Client: What is the target?

Consultant: A fungal-type protein kinase domain-containing protein from Heliocybe sulcata, possibly just one domain of it. The site spans helical residues and neighbouring loops, mixing aromatic, aliphatic and charged side chains.

Client: The target sequence is: MENEGARLRGRTGTWQFVSHSLLQDPSKMHTLQDDLESSFWTLLYTSLHLIPCSLSREDVAYMLRTVFDEAKWDDRIGSYVGGIEKYIMITYGKYLQRGILSGTSGIVFVAQPLNELLRSIRRLFLCWYMRIYDIGEDLSDIVRSESDKLLTSEAIIQLFKDAYTNPGWSHEIADRQEGLVPETGHDGSSKRPNAEVGEQWRKTQRISRASDATSSRLEMLDE

The starting design, a 65-residue minibinder, is: MSEVSREQIKELLRNLVNDPDTGEDVRELLRKNQLEIASHAASAMGLPPSYTDQVYDVIDEVLDE

Predicted complex (target, then binder):
């Protein structure tokens, strides 16, 4: 027995990964670009849960609620809508590029190839958003050429391949066979705060993989 | 709840529009200088919605620098 309210509102389990445009207009036809954008949100969401970054746990939780769980009832449409914070993150670089709410810098993951991948994908969607919302006769050649890369999946696939083969992963994070969940309830003594970052994330990643606790911890995404 | 001054808002906006990766694209969006766009920019700078009018008032000054 499924709740009609929950179904109407969010299509359980997919709301967090839905593109900005689909969140704003539930009746919009799905396009390839919506699916490609979903891969970006999935990557970012998963990375925020699994890979240590420069934000505190409180700031990560705030970001997850604000960006990924954004939902507001729209009387005109008769449905929940969201995606404004996703639009702002893509267009203005909020959270991703540099300090925002608390005067801190943007998100920096310990894995530099991930930071580069996220920024590269974001750039493509910035140009895509400019194309679909700001279509003047003055659209620059650069915006056209970058947004044209989203007309197929090839550029996104190549960005993932380039990141995967980047040698920076092998020094910072265990290979993909070691997928660990970052520790959440730390700080018994801050005996190794961030001085030994490599040790911290390596230990966390091994524990998650060895115990398969990753699946149960990932289910906490429902909060 | 200390208030953010006009000069602090301008500095935040300069950082936004001078970003080496996206600053020129943000400048193009801001040239329309509409309240909705100012609201989005305030959010991007981490400012509450009550600052929308103050952001709106300084956009052209920053873009003309």
């Amino acid at each position: 027995m499924e709740n009609e309210g929950a179904r109407l509102r969010g299509r359980t389990g997919t709301w967090q990964f839905v593109s900005h445009s689909l969140l704003q207009d539930p009746s919009k036809m799905h396009t390839l670009q919506d699916d490609l954008e979903s891969s970006f949100w999935t990557l970012l969401y998963t990375s925020l849960h699994l890979i240590p970054c420069s934000l505190s746990r409180e700031d990560v939780a705030y970001m997850l609620r604000t960006v990924f769980d954004e939902a507001k009832w729209d009387d005109r449409i008769g449905s929940y809508v969201g995606g404004i914070e996703k639009y702002i993150m893509i267009t203005y670089g909020k959270y991703l590029q540099r300090g925002i709410l608390s005067g801190t810098s943007g998100i920096v993951f310990v894995a530099q190839p991930l930071n580069e991948l996220l920024r590269s994908i974001r750039r493509l969607f910035l140009c895509w958003y400019m194309r679909i919302y700001d279509i003047g006769e003055d659209l620059s050649d650069i915006v056209r050429s970058e947004s044209d890369k989203l007309l197929t999946s090839e550029a996104i696939i190549q960005l993932f391949k380039d990141a995967y083969t980047n040698p920076g992963w092998s020094h910072e994070i265990a290979d993909r066979q070691e997928g660990l969940v970052p520790e959440t309830g730390h700080d018994g003594s801050s005996k190794r705060p961030n001085a030994e970052v490599g040790e911290q994330w390596r230990k966390t990643q091994r524990i998650s993989r060895a115990s398969d606790a990753t699946s149960s911890r990932l289910e906490m995404l429902d909060e | 709840m200390s208030e953010v001054s006009r000069e602090q808002i301008k500095e935040l906006l300069r950082n936004l529009v001078n970003d080496p990766d996206t600053g020129e694209d943000v400048r193009e969006l801001l040239r329309k200088n509409q309240l909705e766009i100012a609201s989005h920019a305030a959010s991007a700078m981490g400012l509450p919605p009550s600052y929308t009018d103050q952001v709106y008032d300084v956009i052209d000054e920053v873009l003309d620098e």

How do they meet?

Consultant: Binder helices 1 to 3 gather around target Tyr92, while binder Asp19 and Asp25 form salt bridges with target Arg98 and Arg123. All structures and binding effects here are computed and await experimental testing.

Client: What does a first step of L16M with I37E do?

Consultant: It is predicted to strengthen binding greatly and becomes the baseline. In helix 1, Met16 keeps the leucine's contacts with target Tyr92 and Arg98. In helix 3, Ile37 only grazed Tyr92, whereas Glu37 lies against target Tyr87 and Tyr92 and hydrogen-bonds to both. A carboxylate suits tyrosine hydroxyls, making Glu37 the likelier cause, though this step cannot separate the swaps.

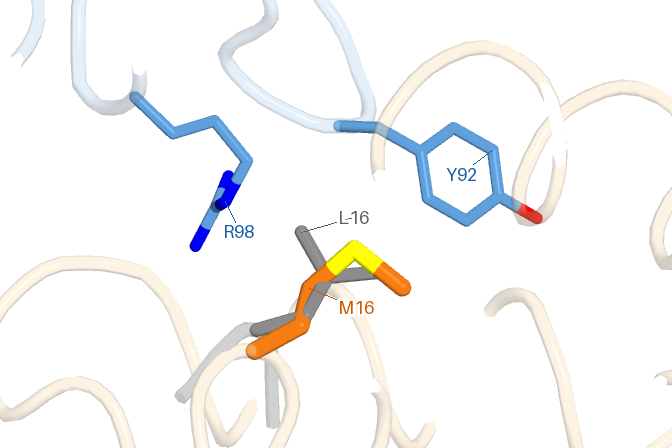
L16M beside target Tyr92 and Arg98, with the old side chain gray, the new one orange and target residues blue. Here and below, any dashes link polar atoms that lie close in one sampled model; a bond that most other predictions lack is treated as absent in the text.

Client: And E37M with H40D?

Consultant: Computed binding goes down sharply, so the baseline stays. Met37 loses the tyrosine hydrogen bonds and hardly reaches target Tyr92. One turn along helix 3, His40 rested against target Tyr87, Ile88 and Tyr92, but Asp40 retains only Tyr92, and the binder shifts. A small charged group probably covers that greasy patch poorly, but either swap could be responsible.

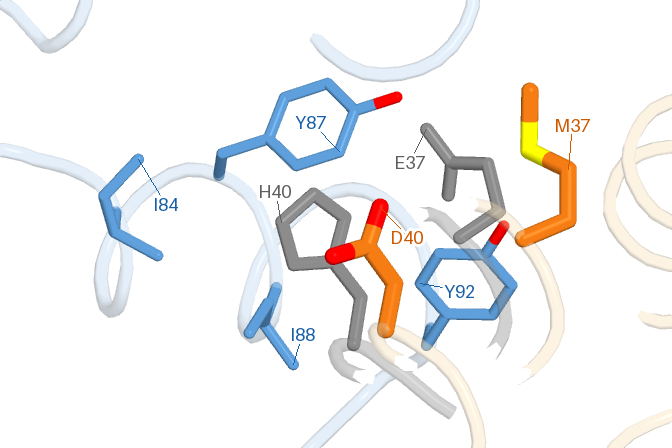
H40D and E37M with target Ile84, Tyr87, Ile88 and Tyr92.

Client: What about E37V alone?

Consultant: It ranks far worse and is dropped. Val37 merely brushes target Tyr92, the binder moves, and the salt bridge from binder Asp19 to target Arg98 disappears. This isolates position 37, suggesting that the glutamate's reach and hydrogen bonds help hold the whole binder in place.

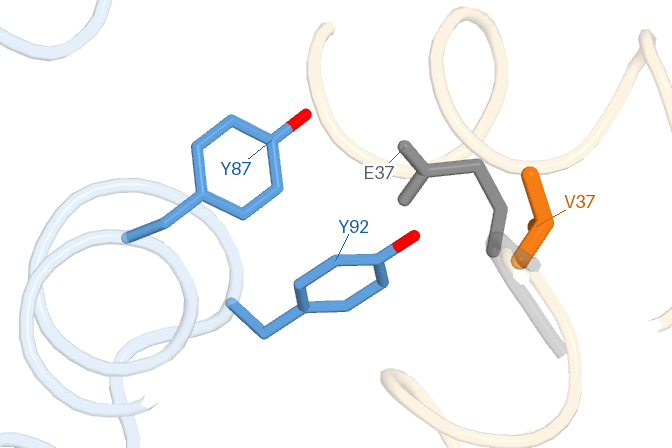
E37V with target Tyr87 and Tyr92.

Client: How does P49M fare?

Consultant: Its rank is essentially unchanged, and it is not kept. Position 49, in binder helix 4, has no lasting contact with the target as either proline or methionine, which probably explains the indifference.

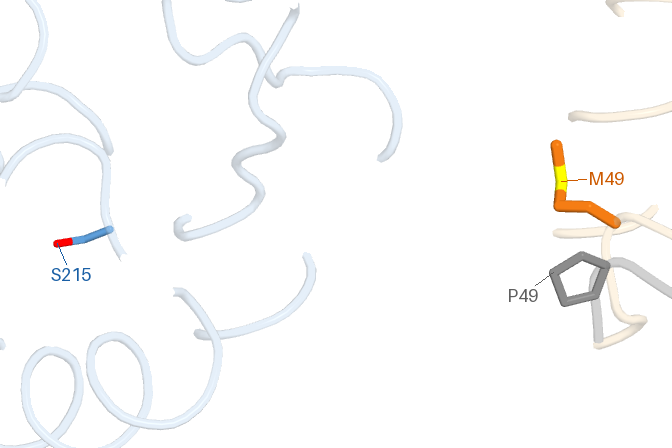
P49M with target Ser215.

Client: Next, K32L?

Consultant: Computed binding holds about level, so Lys32 stays. In helix 2, the lysine touches target Ile135 and hydrogen-bonds to the backbone of target Asp134; leucine keeps only the Ile135 contact. Meanwhile, binder Asp19 trades its salt bridge for a hydrogen bond to target Gln97. The lysine's bond seems dispensable, or its loss is offset.

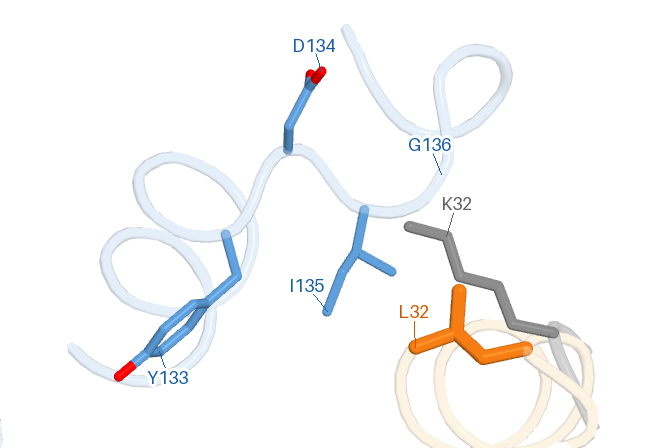
K32L with target Tyr133, Asp134, Ile135 and Gly136.

Client: What happens with E28L?

Consultant: This swap is predicted to boost binding and joins the baseline. Both side chains lie against target Met130 from helix 2, but leucine plausibly suits that nonpolar neighbour better than a charged glutamate does. Elsewhere, binder Asp19 and Thr22 gain hydrogen bonds to target Gln97, and Thr22 meets target Leu126. The salt bridge to target Arg98 and the bond to the Asp134 backbone are lost.

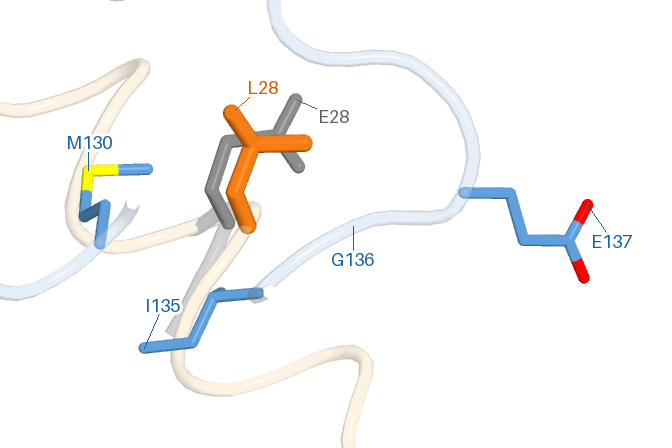
E28L with target Met130, Ile135, Gly136 and Glu137.

Client: Suppose the step is E37R with H40R?

Consultant: It ranks far lower and is discarded. Arg37 leaves both target tyrosines for target Ile135, and the binder shifts. Arg40 still touches target Tyr87, Ile88 and Tyr92, as histidine did. That points toward the lost Glu37 hydrogen bonds, although Arg40 may carry its own cost.

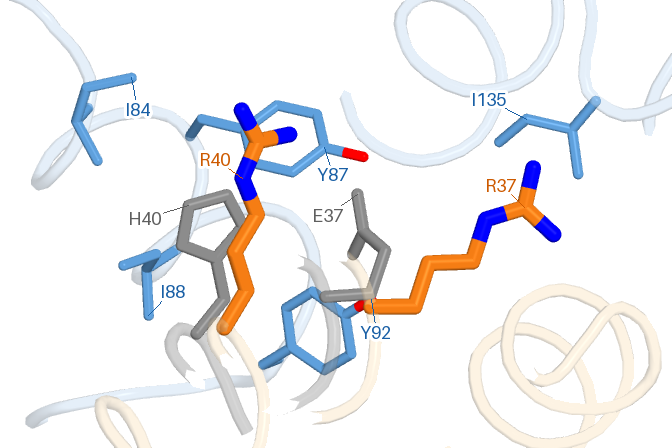
H40R and E37R with target Ile84, Tyr87, Ile88, Tyr92 and Ile135.

Client: And E37W with M45Y?

Consultant: The pair is predicted to diminish binding severely, so neither is kept. In the baseline, Glu37 bonds to the target tyrosines, and the backbone of binder Met45, also in helix 3, bonds to target Ser102. The variant has no reliably predicted placement, so its contacts cannot be read. Tryptophan cannot reproduce a carboxylate's bonding, but the tyrosine may contribute too.

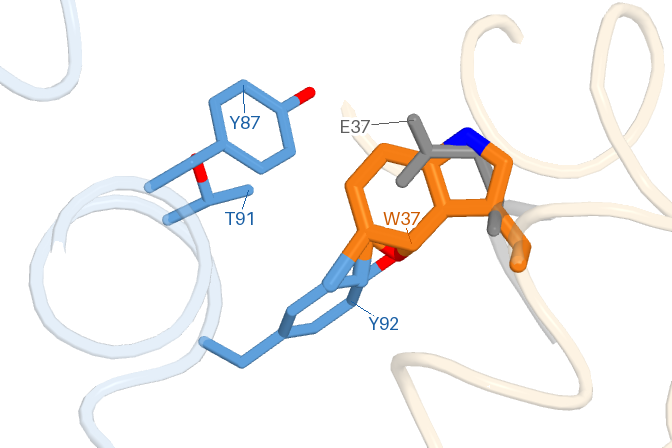
E37W with target Tyr87, Thr91 and Tyr92.

Client: What do L30D and A41R do together?

Consultant: Computed binding drops steeply, leaving the baseline as it is. Binder Leu30 in helix 2 and Ala41 in helix 3 both sat against target Tyr92, and the variant's position on the target is now uncertain. Putting charges into that close, nonpolar fit is a plausible cause.

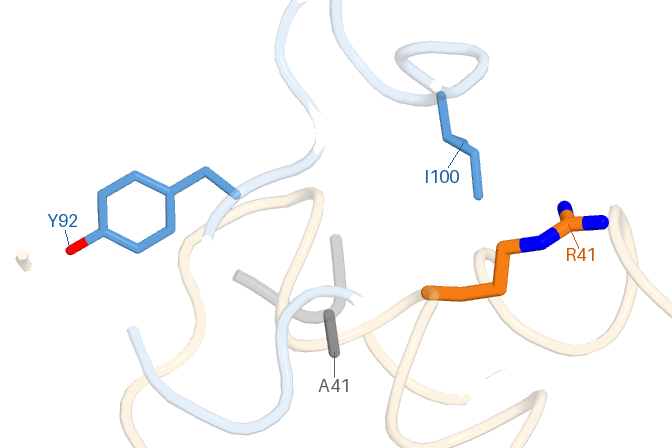
A41R with target Tyr92 and Ile100.

Client: What about A41R by itself?

Consultant: It also ranks far worse and is set aside. Again, no dependable arrangement emerges. Alanine's methyl group fits against target Tyr92, where there is probably no room for a long, charged arginine. This swap suffices for a large loss, so the previous step says little about L30D.

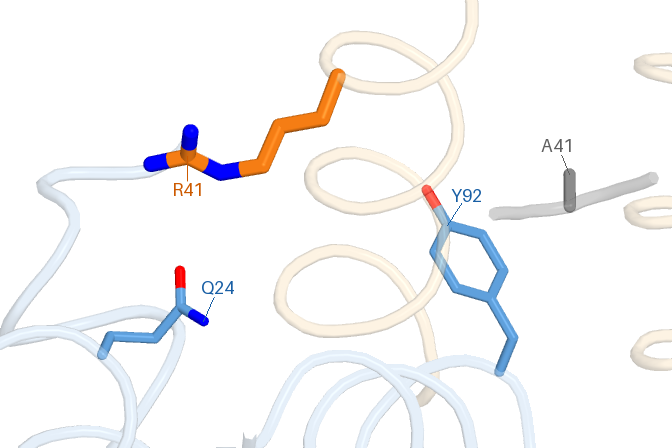
A41R, with the variant laid onto the earlier design's pose, alongside target Gln24 and Tyr92.

Client: How about M1R with L29M?

Consultant: That step is predicted to weaken binding and is not adopted. At the binder's tip, Met1 skimmed target Ser102, while Arg1 has no consistent partner. In helix 2, Met29 touches target Thr91, Tyr92 and Ile135, just as leucine did. The contacts don't really explain the loss; branched leucine may simply fit more snugly.

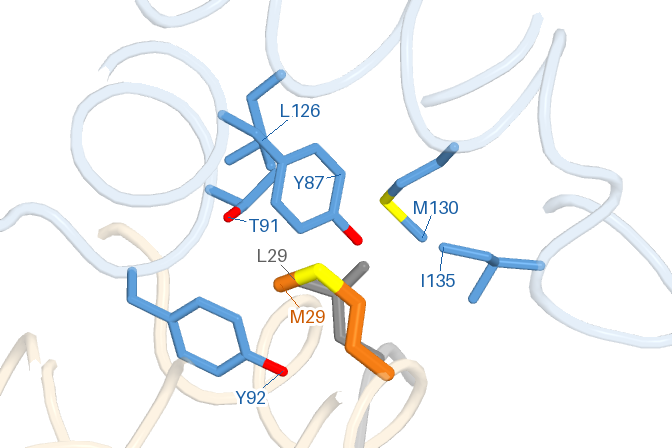
L29M with target Tyr87, Thr91, Tyr92, Leu126, Met130 and Ile135.

Client: What comes of D19Q with T22Q?

Consultant: Computed binding falls a long way, and both swaps are dropped. In the loop after helix 1, Asp19 and Thr22 each hydrogen-bonded to target Gln97. Gln19 scarcely reaches it. Gln22 touches it but bonds instead to target Arg122 and the Tyr92 backbone, leaving target Leu126. The binder shifts, and its Met16 loses target Arg98. Longer side chains may find new partners at the expense of the overall fit.

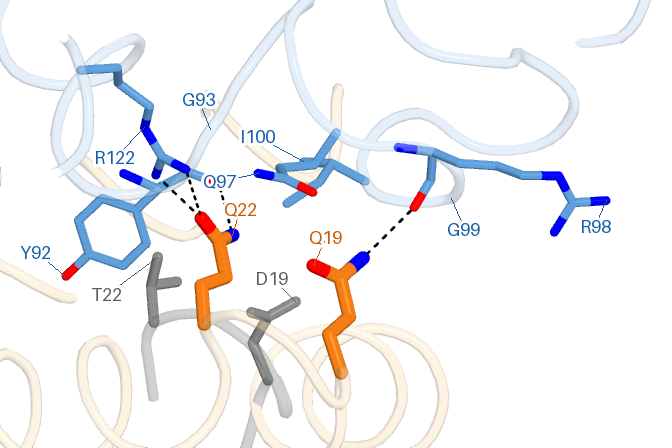
T22Q and D19Q with target Tyr92, Gly93, Gln97, Arg98, Gly99, Ile100 and Arg122.

Client: And D19Y with L28W?

Consultant: The design ranks lower, so the baseline stands. Tyr19 leans on target Gln97 without the aspartate's hydrogen bond, and binder Met16 again loses target Arg98. Trp28 meets target Met130, as leucine did, with no additional partner. The lost loop bond may matter, but the two effects are not separated.

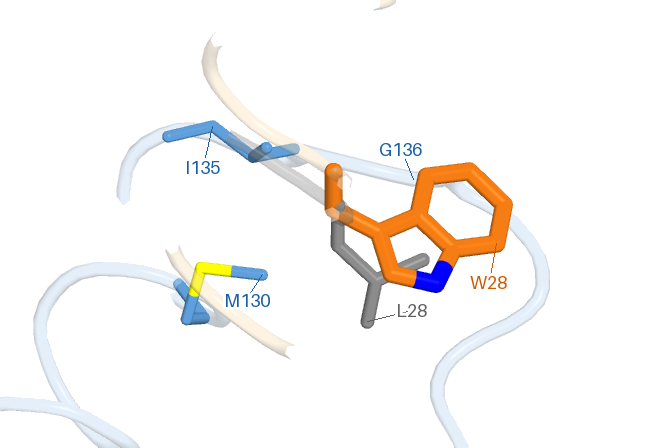
L28W with target Met130, Ile135 and Gly136.

Client: What is the result of M1P with S43Q?

Consultant: They are predicted to weaken binding greatly and are not carried forward. Pro1 gives up a faint contact with target Ser102. In helix 3, Ser43 hydrogen-bonded to target Lys94; Gln43 has a backbone-mediated bond there and rests against target Ile88, while binder Ala44 loses Lys94. Glutamine may crowd this edge, though these modest changes hardly account for so large a drop.

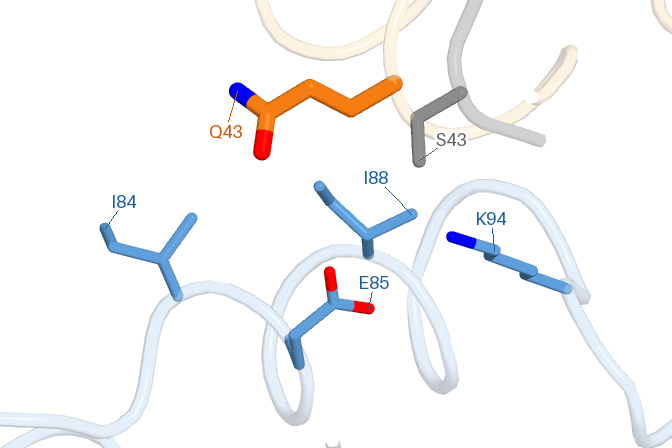
S43Q with target Ile84, Glu85, Ile88 and Lys94.

Client: What about K32S with H40W?

Consultant: This ranks far worse, and the baseline is retained. The binder adopts a different pose. Ser32 still touches target Ile135, but Trp40 keeps only Tyr92 of the histidine's partners, losing target Tyr87 and Ile88. Since position 32 tolerated leucine, the bulky tryptophan is the stronger suspect, though that is unproven.

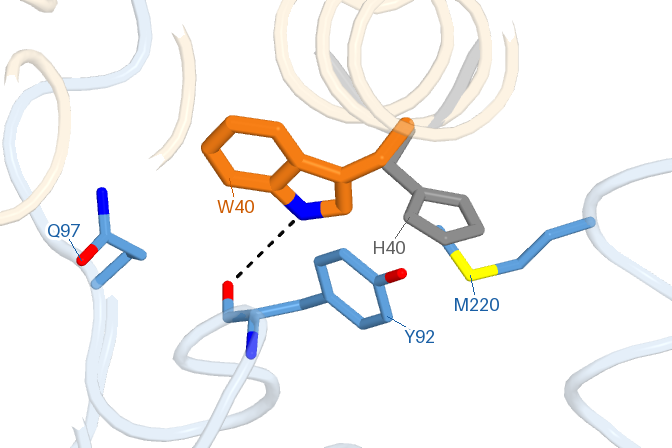
H40W, with the old binder laid onto the new pose, alongside target Tyr92, Gln97 and Met220.

Client: And M1T with A44M?

Consultant: Computed binding goes down, so neither swap is kept. Thr1 has no stable contact. In helix 3, Ala44 touched target Tyr92 and Lys94, and Met44 adds Gly93 and Arg98. Yet the binder shifts, its Met16 loses Arg98, and its Asp19 and Thr22 lose their bonds to target Gln97. The larger side chain probably gains local contact by displacing its neighbours.

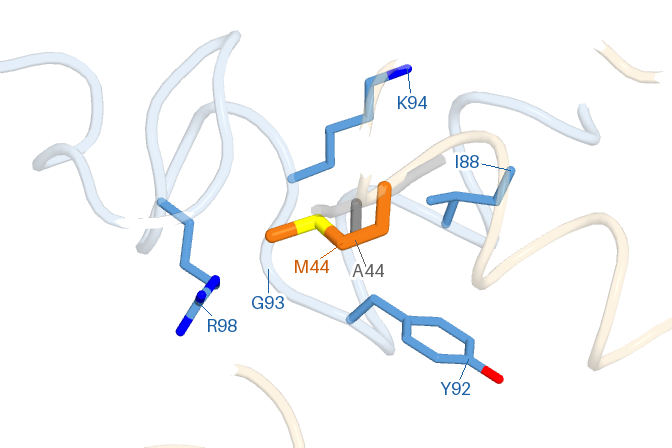
A44M with target Ile88, Tyr92, Gly93, Lys94 and Arg98.

Client: Which design comes out best overall?

Consultant: The one carrying L16M, E28L and I37E. It ranks far higher than the start, and its interface is predicted with confidence. Its sequence is: MSEVSREQIKELLRNMVNDPDTGEDVRLLLRKNQLEEASHAASAMGLPPSYTDQVYDVIDEVLDE

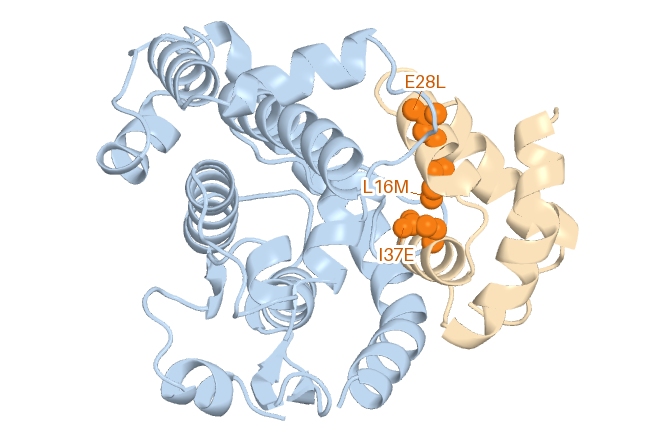
The whole final complex, with the target pale blue, the binder pale orange and side chains that differ from the start as orange spheres.

Client: So what does this target want from a binder?

Consultant: The predictions favor a close fit around target Tyr92, supplied by binder Met16, Val26, Leu29, Leu30, Ala41 and Ala44. The clearest preference is glutamate at binder position 37, hydrogen-bonding to target Tyr87 and Tyr92; every variant replacing it ranks far lower. Beside it, binder His40 covers those tyrosines and target Ile88, although its replacements all come paired with other swaps.

On the flanks, the predictions favor leucine over glutamate at binder position 28, against target Met130, and short polar residues at 19 and 22 for target Gln97. The best design also pairs binder Asp21 and Asp25 with target Arg119 and Arg123. Binder positions 32 and 49 each tolerate a nonpolar swap.

Avoid arginine at binder position 41, and be wary of extra bulk at 40, 43 and 44. Added contacts appear to be a poor bargain when they move the binder out of its fit around target Tyr92.